# A nanobody against sporulation protein Cse60

The starting design was a nanobody that sat with its CDR3 loop along a strand of sporulation protein Cse60, from Nitrososphaeria.

Target sequence: MTRVKTYDNQQLSGLEKSINEFLKKEEVKKLIDIKFTSFSRNDVDKYAALIIFEEDMTSGKEDPQIYE

Starting nanobody: QVQLVESGGGLVQAGGSLTLSCVASGRTFSILSMGWFRQAPGKEREFVAAISIIGSSTNYADSVKGRFTISRDDAKNTVYLQMNSLKPEETAVYYCAATNWVRPTMRAEDYDYWGQGTQVTVSS

Backbone model:
Amino acid sequence: MTRVKTYDNQQLSGLEKSINEFLKKEEVKKLIDIKFTSFSRNDVDKYAALIIFEEDMTSGKEDPQIYE
Amino acid sequence: QVQLVESGGGLVQAGGSLTLSCVASGRTFSILSMGWFRQAPGKEREFVAAISIIGSSTNYADSVKGRFTISRDDAKNTVYLQMNSLKPEETAVYYCAATNWVRPTMRAEDYDYWGQGTQVTVSS
Repeated sequence: MTRVKTYDNQQLSGLEKSINEFLKKEEVKKLIDIKFTSFSRNDVDKYAALIIFEEDMTSGKEDPQIYE
Repeated sequence: QVQLVESGGGLVQAGGSLTLSCVASGRTFSILSMGWFRQAPGKEREFVAAISIIGSSTNYADSVKGRFTISRDDAKNTVYLQMNSLKPEETAVYYCAATNWVRPTMRAEDYDYWGQGTQVTVSS
């Protein structure tokens, strides 16, 4: 199932860490895209990412039996 | 759409070394996991090595562990296979492959994009 996840951070290294930790999750099956932006909020610069991914609804792995 | 072009194949003596390259074009390389497969005449295509999207996770066939190293250079849209201590039984066409799977996979059916292959011949 296609889903999105968002992260933001005041530091690029913190954003990178969040993205990498998210991509390690078992329910994350495929990476479709990452959208990146930077912005200012209350005079503080921030970096944000939108991760577009395919979720494995049967994570924990076995035969995913979905009846249609 | 992704196009993959392998290079670096050739003839090498047993015990020798060879570096294969695979250049990707057409899509963002940095969101793809990459793999190397090989096929000897009359045999099924077999897994050699794979590297994850972020480059920190690798997997190798047991027969090549310690001798082969997969790496990637996202700036050049290139994946490499360094092959050391080559054996005659490693004579095959070597294929580069790519997938959106976030973890390295050993299964050829999980790869959506394939190169044309490059011949590696290891003489005794």

With both chains numbered sequentially, without an antibody scheme, the binder's Asn100, Trp101 and Val102 covered the target from Val28 to Leu31. The binder's Arg103 hydrogen-bonded to the adjoining target loop, while its Ile31 in CDR1 and Ile53 in CDR2 closed around target Leu31.

All the structures and binding effects here are computed estimates that would need checking by experiment. Each design was made from the best one so far, called the reference.

## The CDR3 strand and its neighbours

The first design combined I54G, N100R and W101R, and computed binding went down. Binder Ile54 had grazed target Asn20, Asn100 had lain against target Lys30, and Trp101 against both Lys29 and Lys30. Arginines beside those lysines may have been repelled, but the variant had no reliable pose to show it.

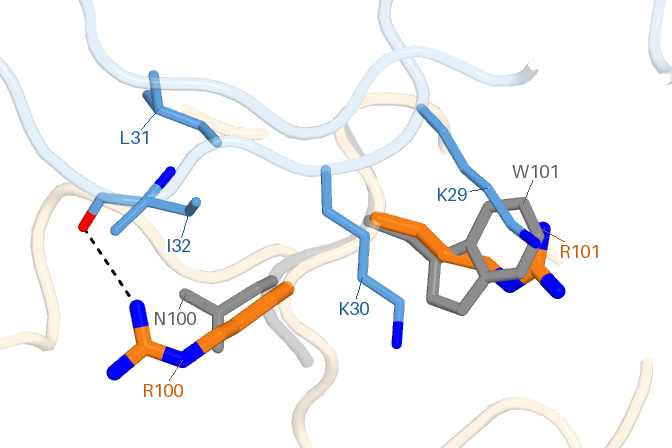
N100R and W101R beside target Lys29 to Ile32, with old side chains in gray, new ones in orange and target residues in blue. In every panel, a dashed line is a polar contact in that particular model; the text goes by what most predictions agree on, which may be fewer bonds.

With I53R and N100I, the predicted effect was strongly negative. Ile53 had rested on target Leu31, and Asn100 had hydrogen-bonded to that leucine's backbone. The new contacts could not be established, although a charged arginine seemed a poor partner for a hydrophobic leucine.

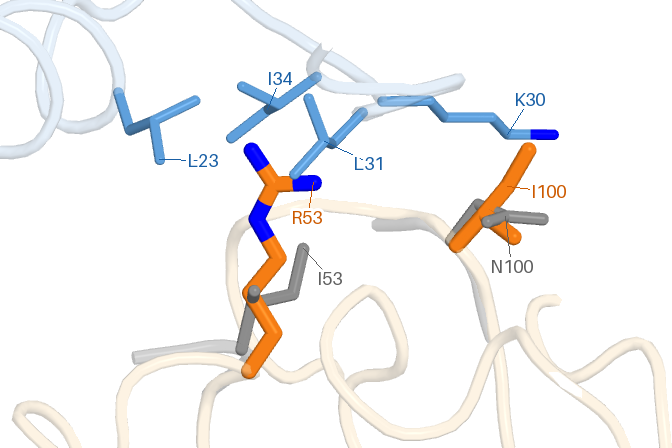
N100I and I53R laid onto the reference pose, near target Leu23, Lys30, Leu31 and Ile34.

Pairing W101R with V102L lowered computed binding. Val102 had been central, touching target Val28 through Leu31 and pairing its backbone with that of Lys29. With the new pose uncertain, either crowding by the longer leucine or an arginine facing the target's lysines could have been responsible.

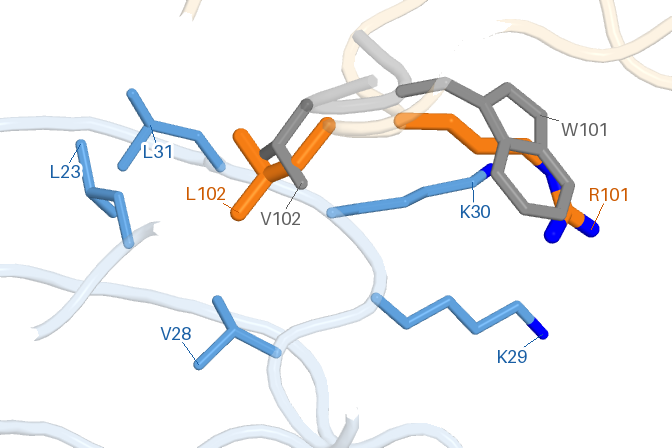
V102L and W101R with target Leu23 and Val28 to Leu31.

Next came I31L, N100V and R103W, and computed binding fell sharply. The original residues had met the target at Leu31, at Lys30, and along the backbone of Lys25, Glu26 and Val28. Tryptophan probably could not reproduce arginine's spread of hydrogen bonds there, but simultaneous swaps and an unsettled pose left the cause open.

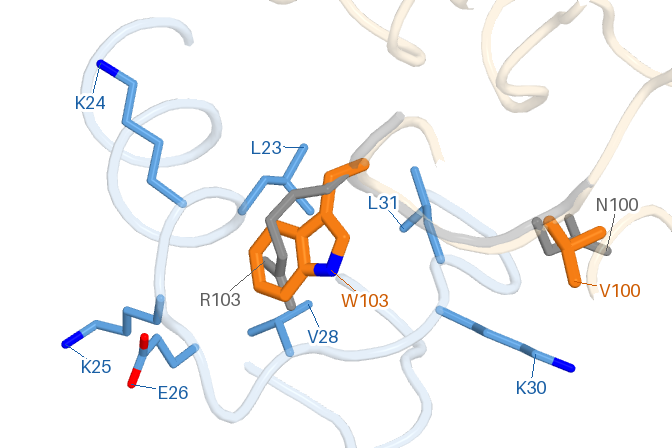
N100V and R103W superimposed on the reference pose, with target Lys25, Glu26, Val28, Lys30 and Leu31.

The swaps I54T and V102T had a negative predicted effect. Ile54 had only brushed target Asn20, whereas Val102 had fitted closely against the strand. Threonine has nearly valine's shape but replaces a methyl with a hydroxyl, which may have been costly to bury. No dependable placement emerged to check this.

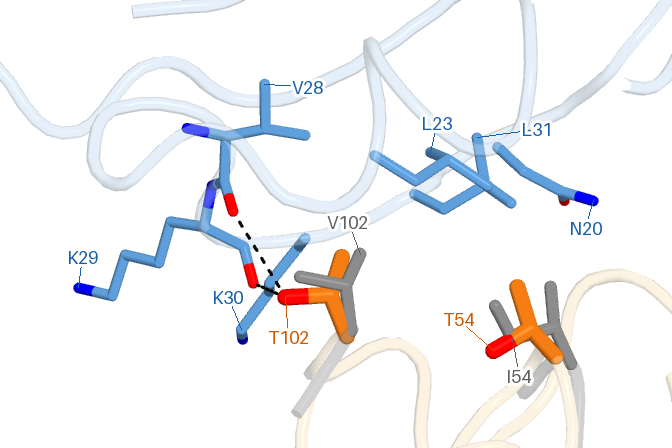
V102T and I54T near target Asn20, Leu23 and Val28 to Leu31.

When I53F was combined with N100Y, computed binding dropped a long way. Both original side chains had been fairly compact, lying against target Leu31 and Lys30 respectively. Aromatic rings may have been too bulky there, though where they would sit was unresolved.

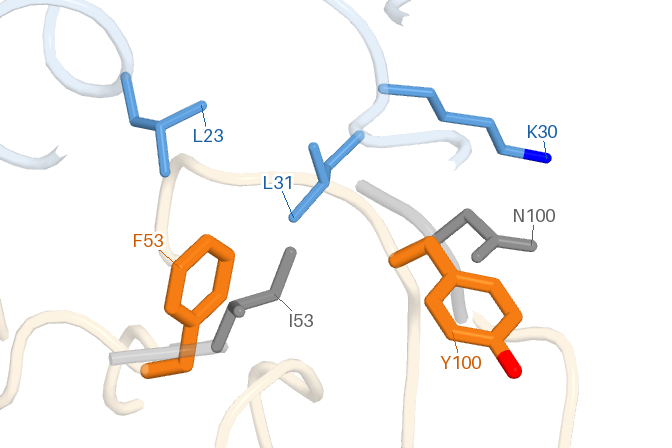
N100Y and I53F beside target Leu23, Lys30 and Leu31.

For I53T with R103M, the predicted effect was large and negative. Threonine offered less hydrophobic surface to target Leu31, and methionine's side chain could not donate the hydrogen bonds that Arg103 had made to the target loop. Either loss might explain why the binder found no convincing position.

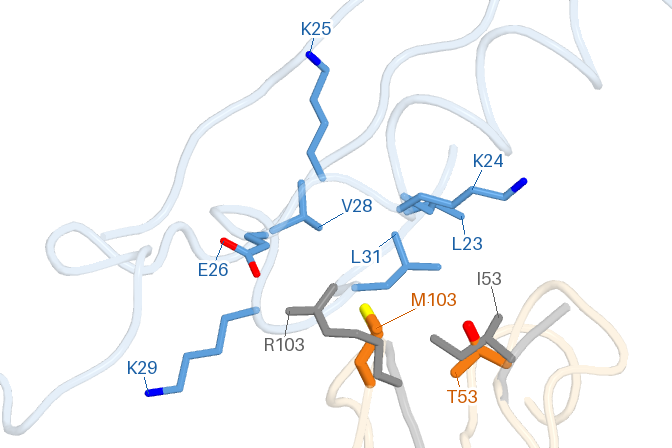
R103M and I53T laid onto the reference pose, with target Lys25, Glu26, Val28 and Leu31.

I53Y and N100S together brought computed binding down. A large ring replaced the isoleucine on target Leu31, and a short serine replaced the asparagine along target Lys30. That suggested crowding at one site or thinner packing at the other, but the pose was too uncertain to distinguish them.

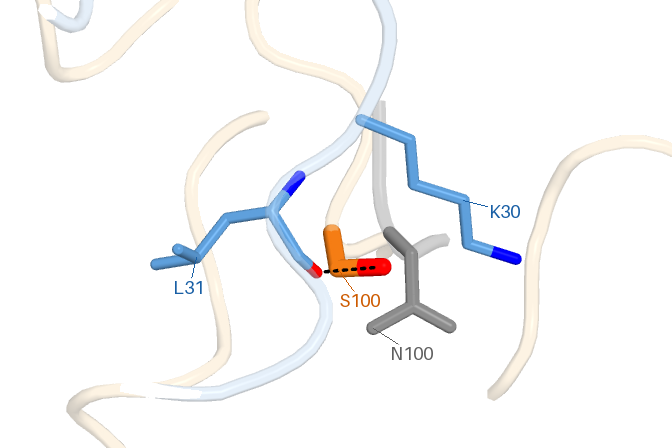
N100S next to target Lys30 and Leu31.

S56D and N100Q together sent computed binding up, and this design became the reference. Ser56 had made no lasting contact, whereas Asp56 just reached target Lys24, perhaps adding a weak charge attraction. Gln100 kept the packing on target Lys30 and the backbone pairing with Leu31, but lost asparagine's side-chain hydrogen bond. That bond therefore appeared dispensable, although neither swap could be credited alone.

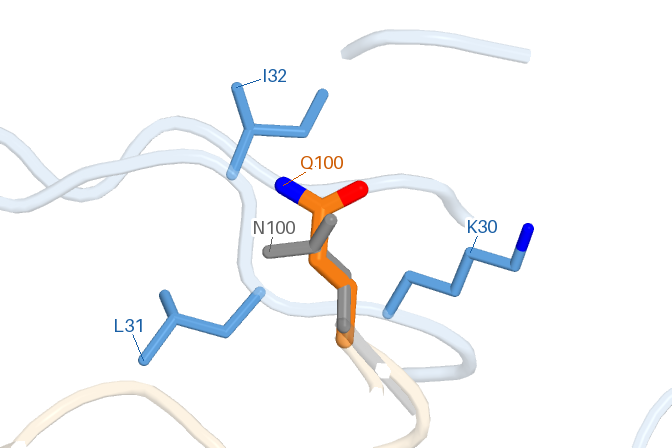
N100Q next to target Lys30, Leu31 and Ile32.

## The lysine pair and the target's C-terminal stretch

On this background, I53Y with P104Q drove computed binding steeply down. Ile53 had contacted target Leu31, and Pro104 had skimmed target Gln65. There was no trustworthy new pose, but a ring at 53 may again have fitted badly, and losing proline may have loosened CDR3.

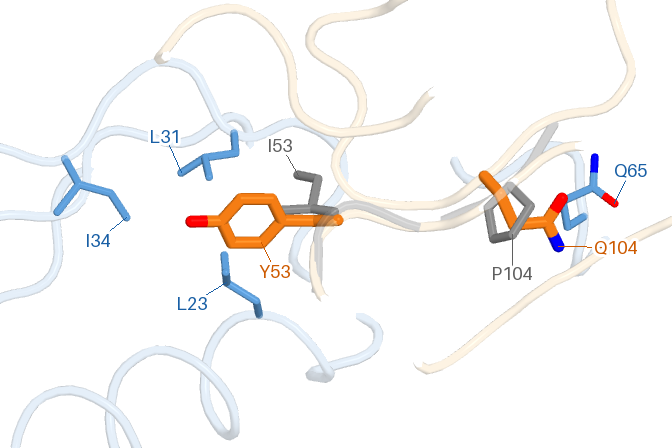
I53Y and P104Q superimposed on the reference pose, near target Leu23, Leu31, Ile34 and Gln65.

The design carrying W101S and T105R had a strongly negative predicted effect. Trp101 had spread across target Lys29 and Lys30, while Thr105 had hardly met target Gln65. Losing the broad ring seemed the likelier cause, since serine could cover little of the lysines, but the new contacts were undetermined.

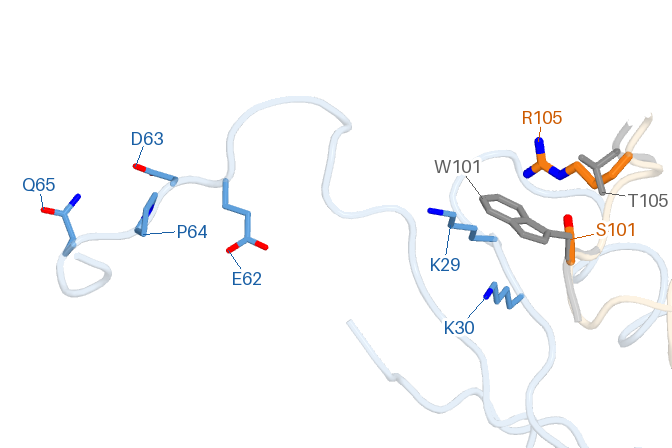
W101S and T105R with target Lys29, Lys30 and Glu62 to Gln65.

The design carrying S30R and W101F had a positive predicted effect, and both swaps passed into the reference. Phe101 lay on target Lys29 and Lys30 as tryptophan had, so a smaller ring apparently sufficed to cover their hydrocarbon stems. Binder position 30 made no persistent contact as either serine or arginine. The contacts did not explain the gain.

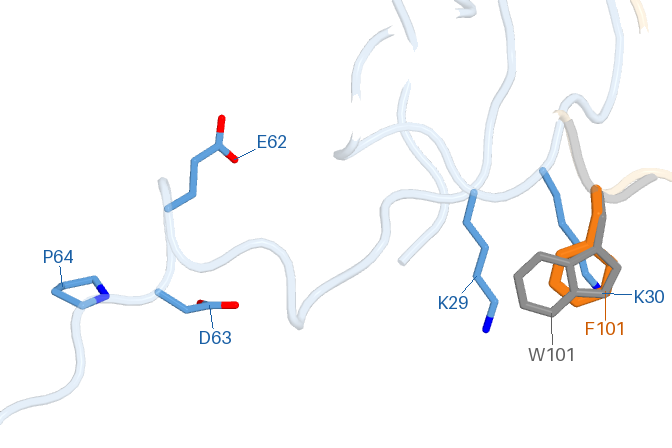
W101F with target Lys29, Lys30 and Glu62 to Pro64.

## The target loop between helix and strand

After F101Y and R103I, computed binding went far down. Tyrosine retained a ring for the target's lysines, but isoleucine had no side-chain donors for the backbone of target Lys25, Glu26 and Val28. This pointed to the loss of Arg103, although without a credible pose the added hydroxyl could not be cleared.

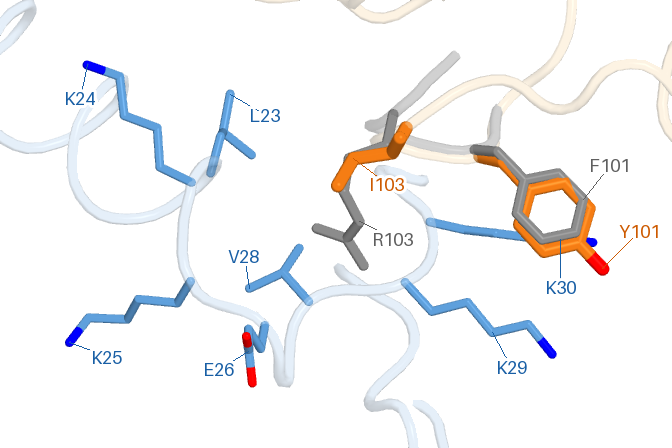
R103I and F101Y laid onto the reference pose, with target Lys25, Glu26 and Val28 to Lys30.

Combining I54A with R103S cut computed binding heavily. In the current reference, Ile54 lay against Asn20 and Lys24 of the target helix, and Arg103 reached into the loop beyond. Both replacements were probably too short to span those gaps, and the binder could not be placed with confidence.

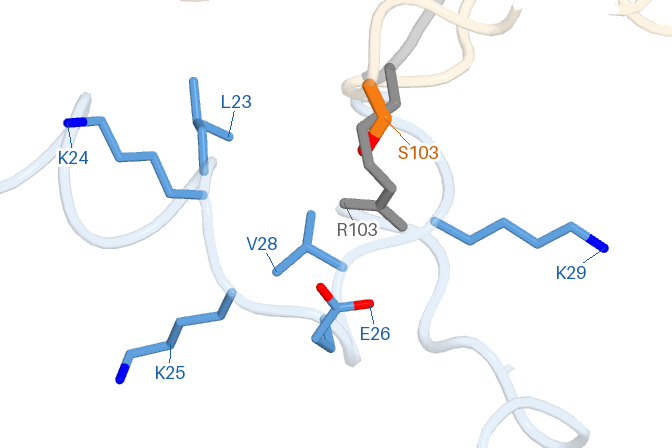
R103S near target Leu23 to Glu26, Val28 and Lys29.

I53F and R103P gave a large negative predicted effect. They altered both the packing on target Leu31 and the residue bonding to the target loop. Proline could not supply those bonds and might also have distorted the neighbouring CDR3 backbone, though the resulting geometry remained unclear.

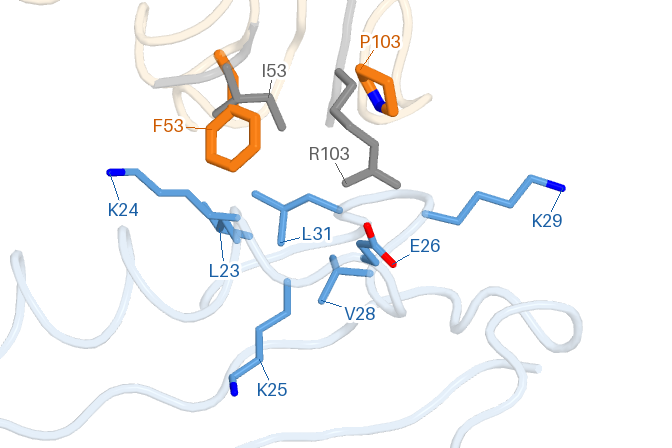
R103P and I53F superimposed on the reference pose, with target Lys25, Glu26, Val28 and Leu31.

With V102I and R103I, computed binding again fell steeply. The first swap added bulk where valine had met the target strand, and the second removed arginine's hydrogen-bonding group. No firm pose resulted, and because every design lacking Arg103 had fared badly, this said little about Ile102 itself.

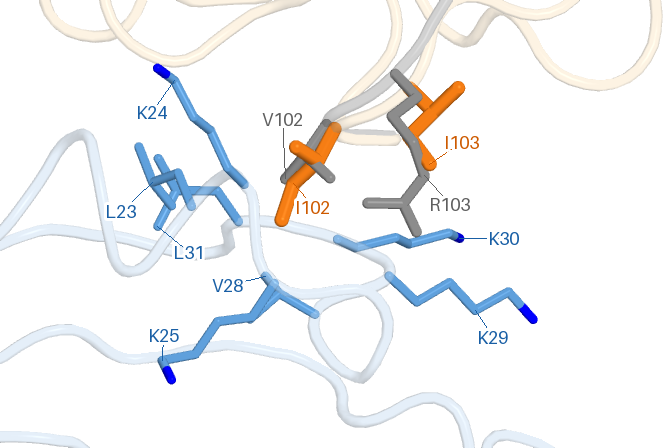
V102I and R103I laid onto the reference pose, near target Leu23 to Lys25 and Val28 to Leu31.

## Around target Leu31 and the helix

The predicted effect of I31V with D56G was strongly negative. Binder Ile31 had been touching target Leu31 and Ile34, and Asp56 had grazed target Lys24, but neither replacement held a contact. Elsewhere, binder Ile54 traded target Asn20 for Leu23, and Arg103 lost its bond to target Lys25. Shortening these side chains may have removed support and let the binder shift.

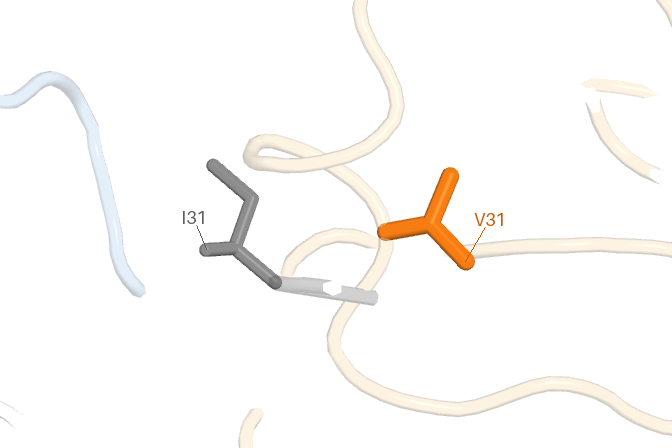
I31V with the old binder laid onto the new pose, and no target residue near enough to be drawn.

Bringing together I31G, F101L and V102L took computed binding far below the reference. Glycine removed the side chain that had met target Leu31 and Ile34, while the leucines replaced the ring on the target's lysines and the compact valine on its strand. Packing may have suffered at any of these sites, and the pose was too doubtful to say which.

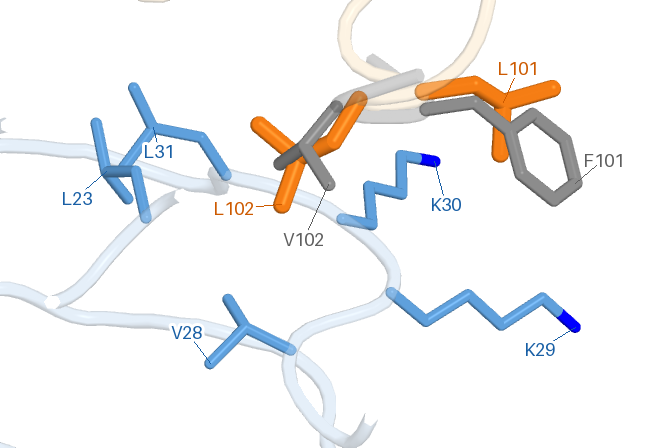
V102L and F101L beside target Leu23 and Val28 to Leu31.

Bringing together I53L, I54L and T105R raised computed binding, making this design the reference. Leu53 stayed on target Leu31, and Leu54 kept isoleucine's contacts with target Asn20 and Lys24 while adding Leu23. Binder position 105 had no stable contact before or after, and Arg103 lost its bond to target Lys25. Leucine branches farther from the backbone and may have fitted the helix better, but the swap at 54 was never tested alone.

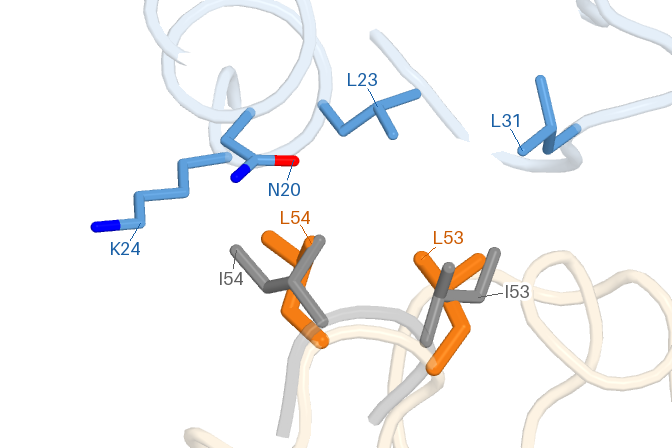
I54L and I53L with target Asn20, Leu23, Lys24 and Leu31.

## The whole interface

That last design was the best overall, carrying S30R, I53L, I54L, S56D, N100Q, W101F and T105R. Its computed binding was far above that of the start, and its interface was predicted with moderate confidence.

Final nanobody: QVQLVESGGGLVQAGGSLTLSCVASGRTFRILSMGWFRQAPGKEREFVAAISLLGDSTNYADSVKGRFTISRDDAKNTVYLQMNSLKPEETAVYYCAATQFVRPRMRAEDYDYWGQGTQVTVSS

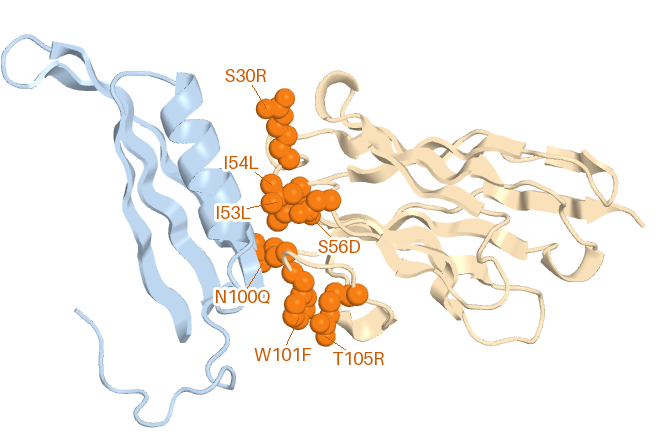
The final complex, with the target in pale blue, the binder in pale orange and side chains that differ from the start as orange spheres.

The predictions favored a CDR3 that paired its backbone with the target strand, through binder positions 100 and 102. They preferred glutamine or asparagine at 100, an aromatic ring at 101 across target Lys29 and Lys30, and a compact valine at 102. Arginine at 103 supplied hydrogen bonds to the backbone of target Glu26 and Val28, and every design that replaced it fared far worse.

Around that core, they favored medium-sized aliphatic side chains: binder Ile31 and leucine or isoleucine at 53 against target Leu31, and leucine at 54 against the helix. The binder's Asp56, Arg30 and Arg105 accompanied gains without showing a firm role at the final interface.

Because swaps always came in groups, the things to avoid were inferred from patterns. The predictions went against binders that shortened 31 or 54, put aromatic or polar residues at 53, removed the ring at 101, made 102 larger or more polar, or gave up Arg103.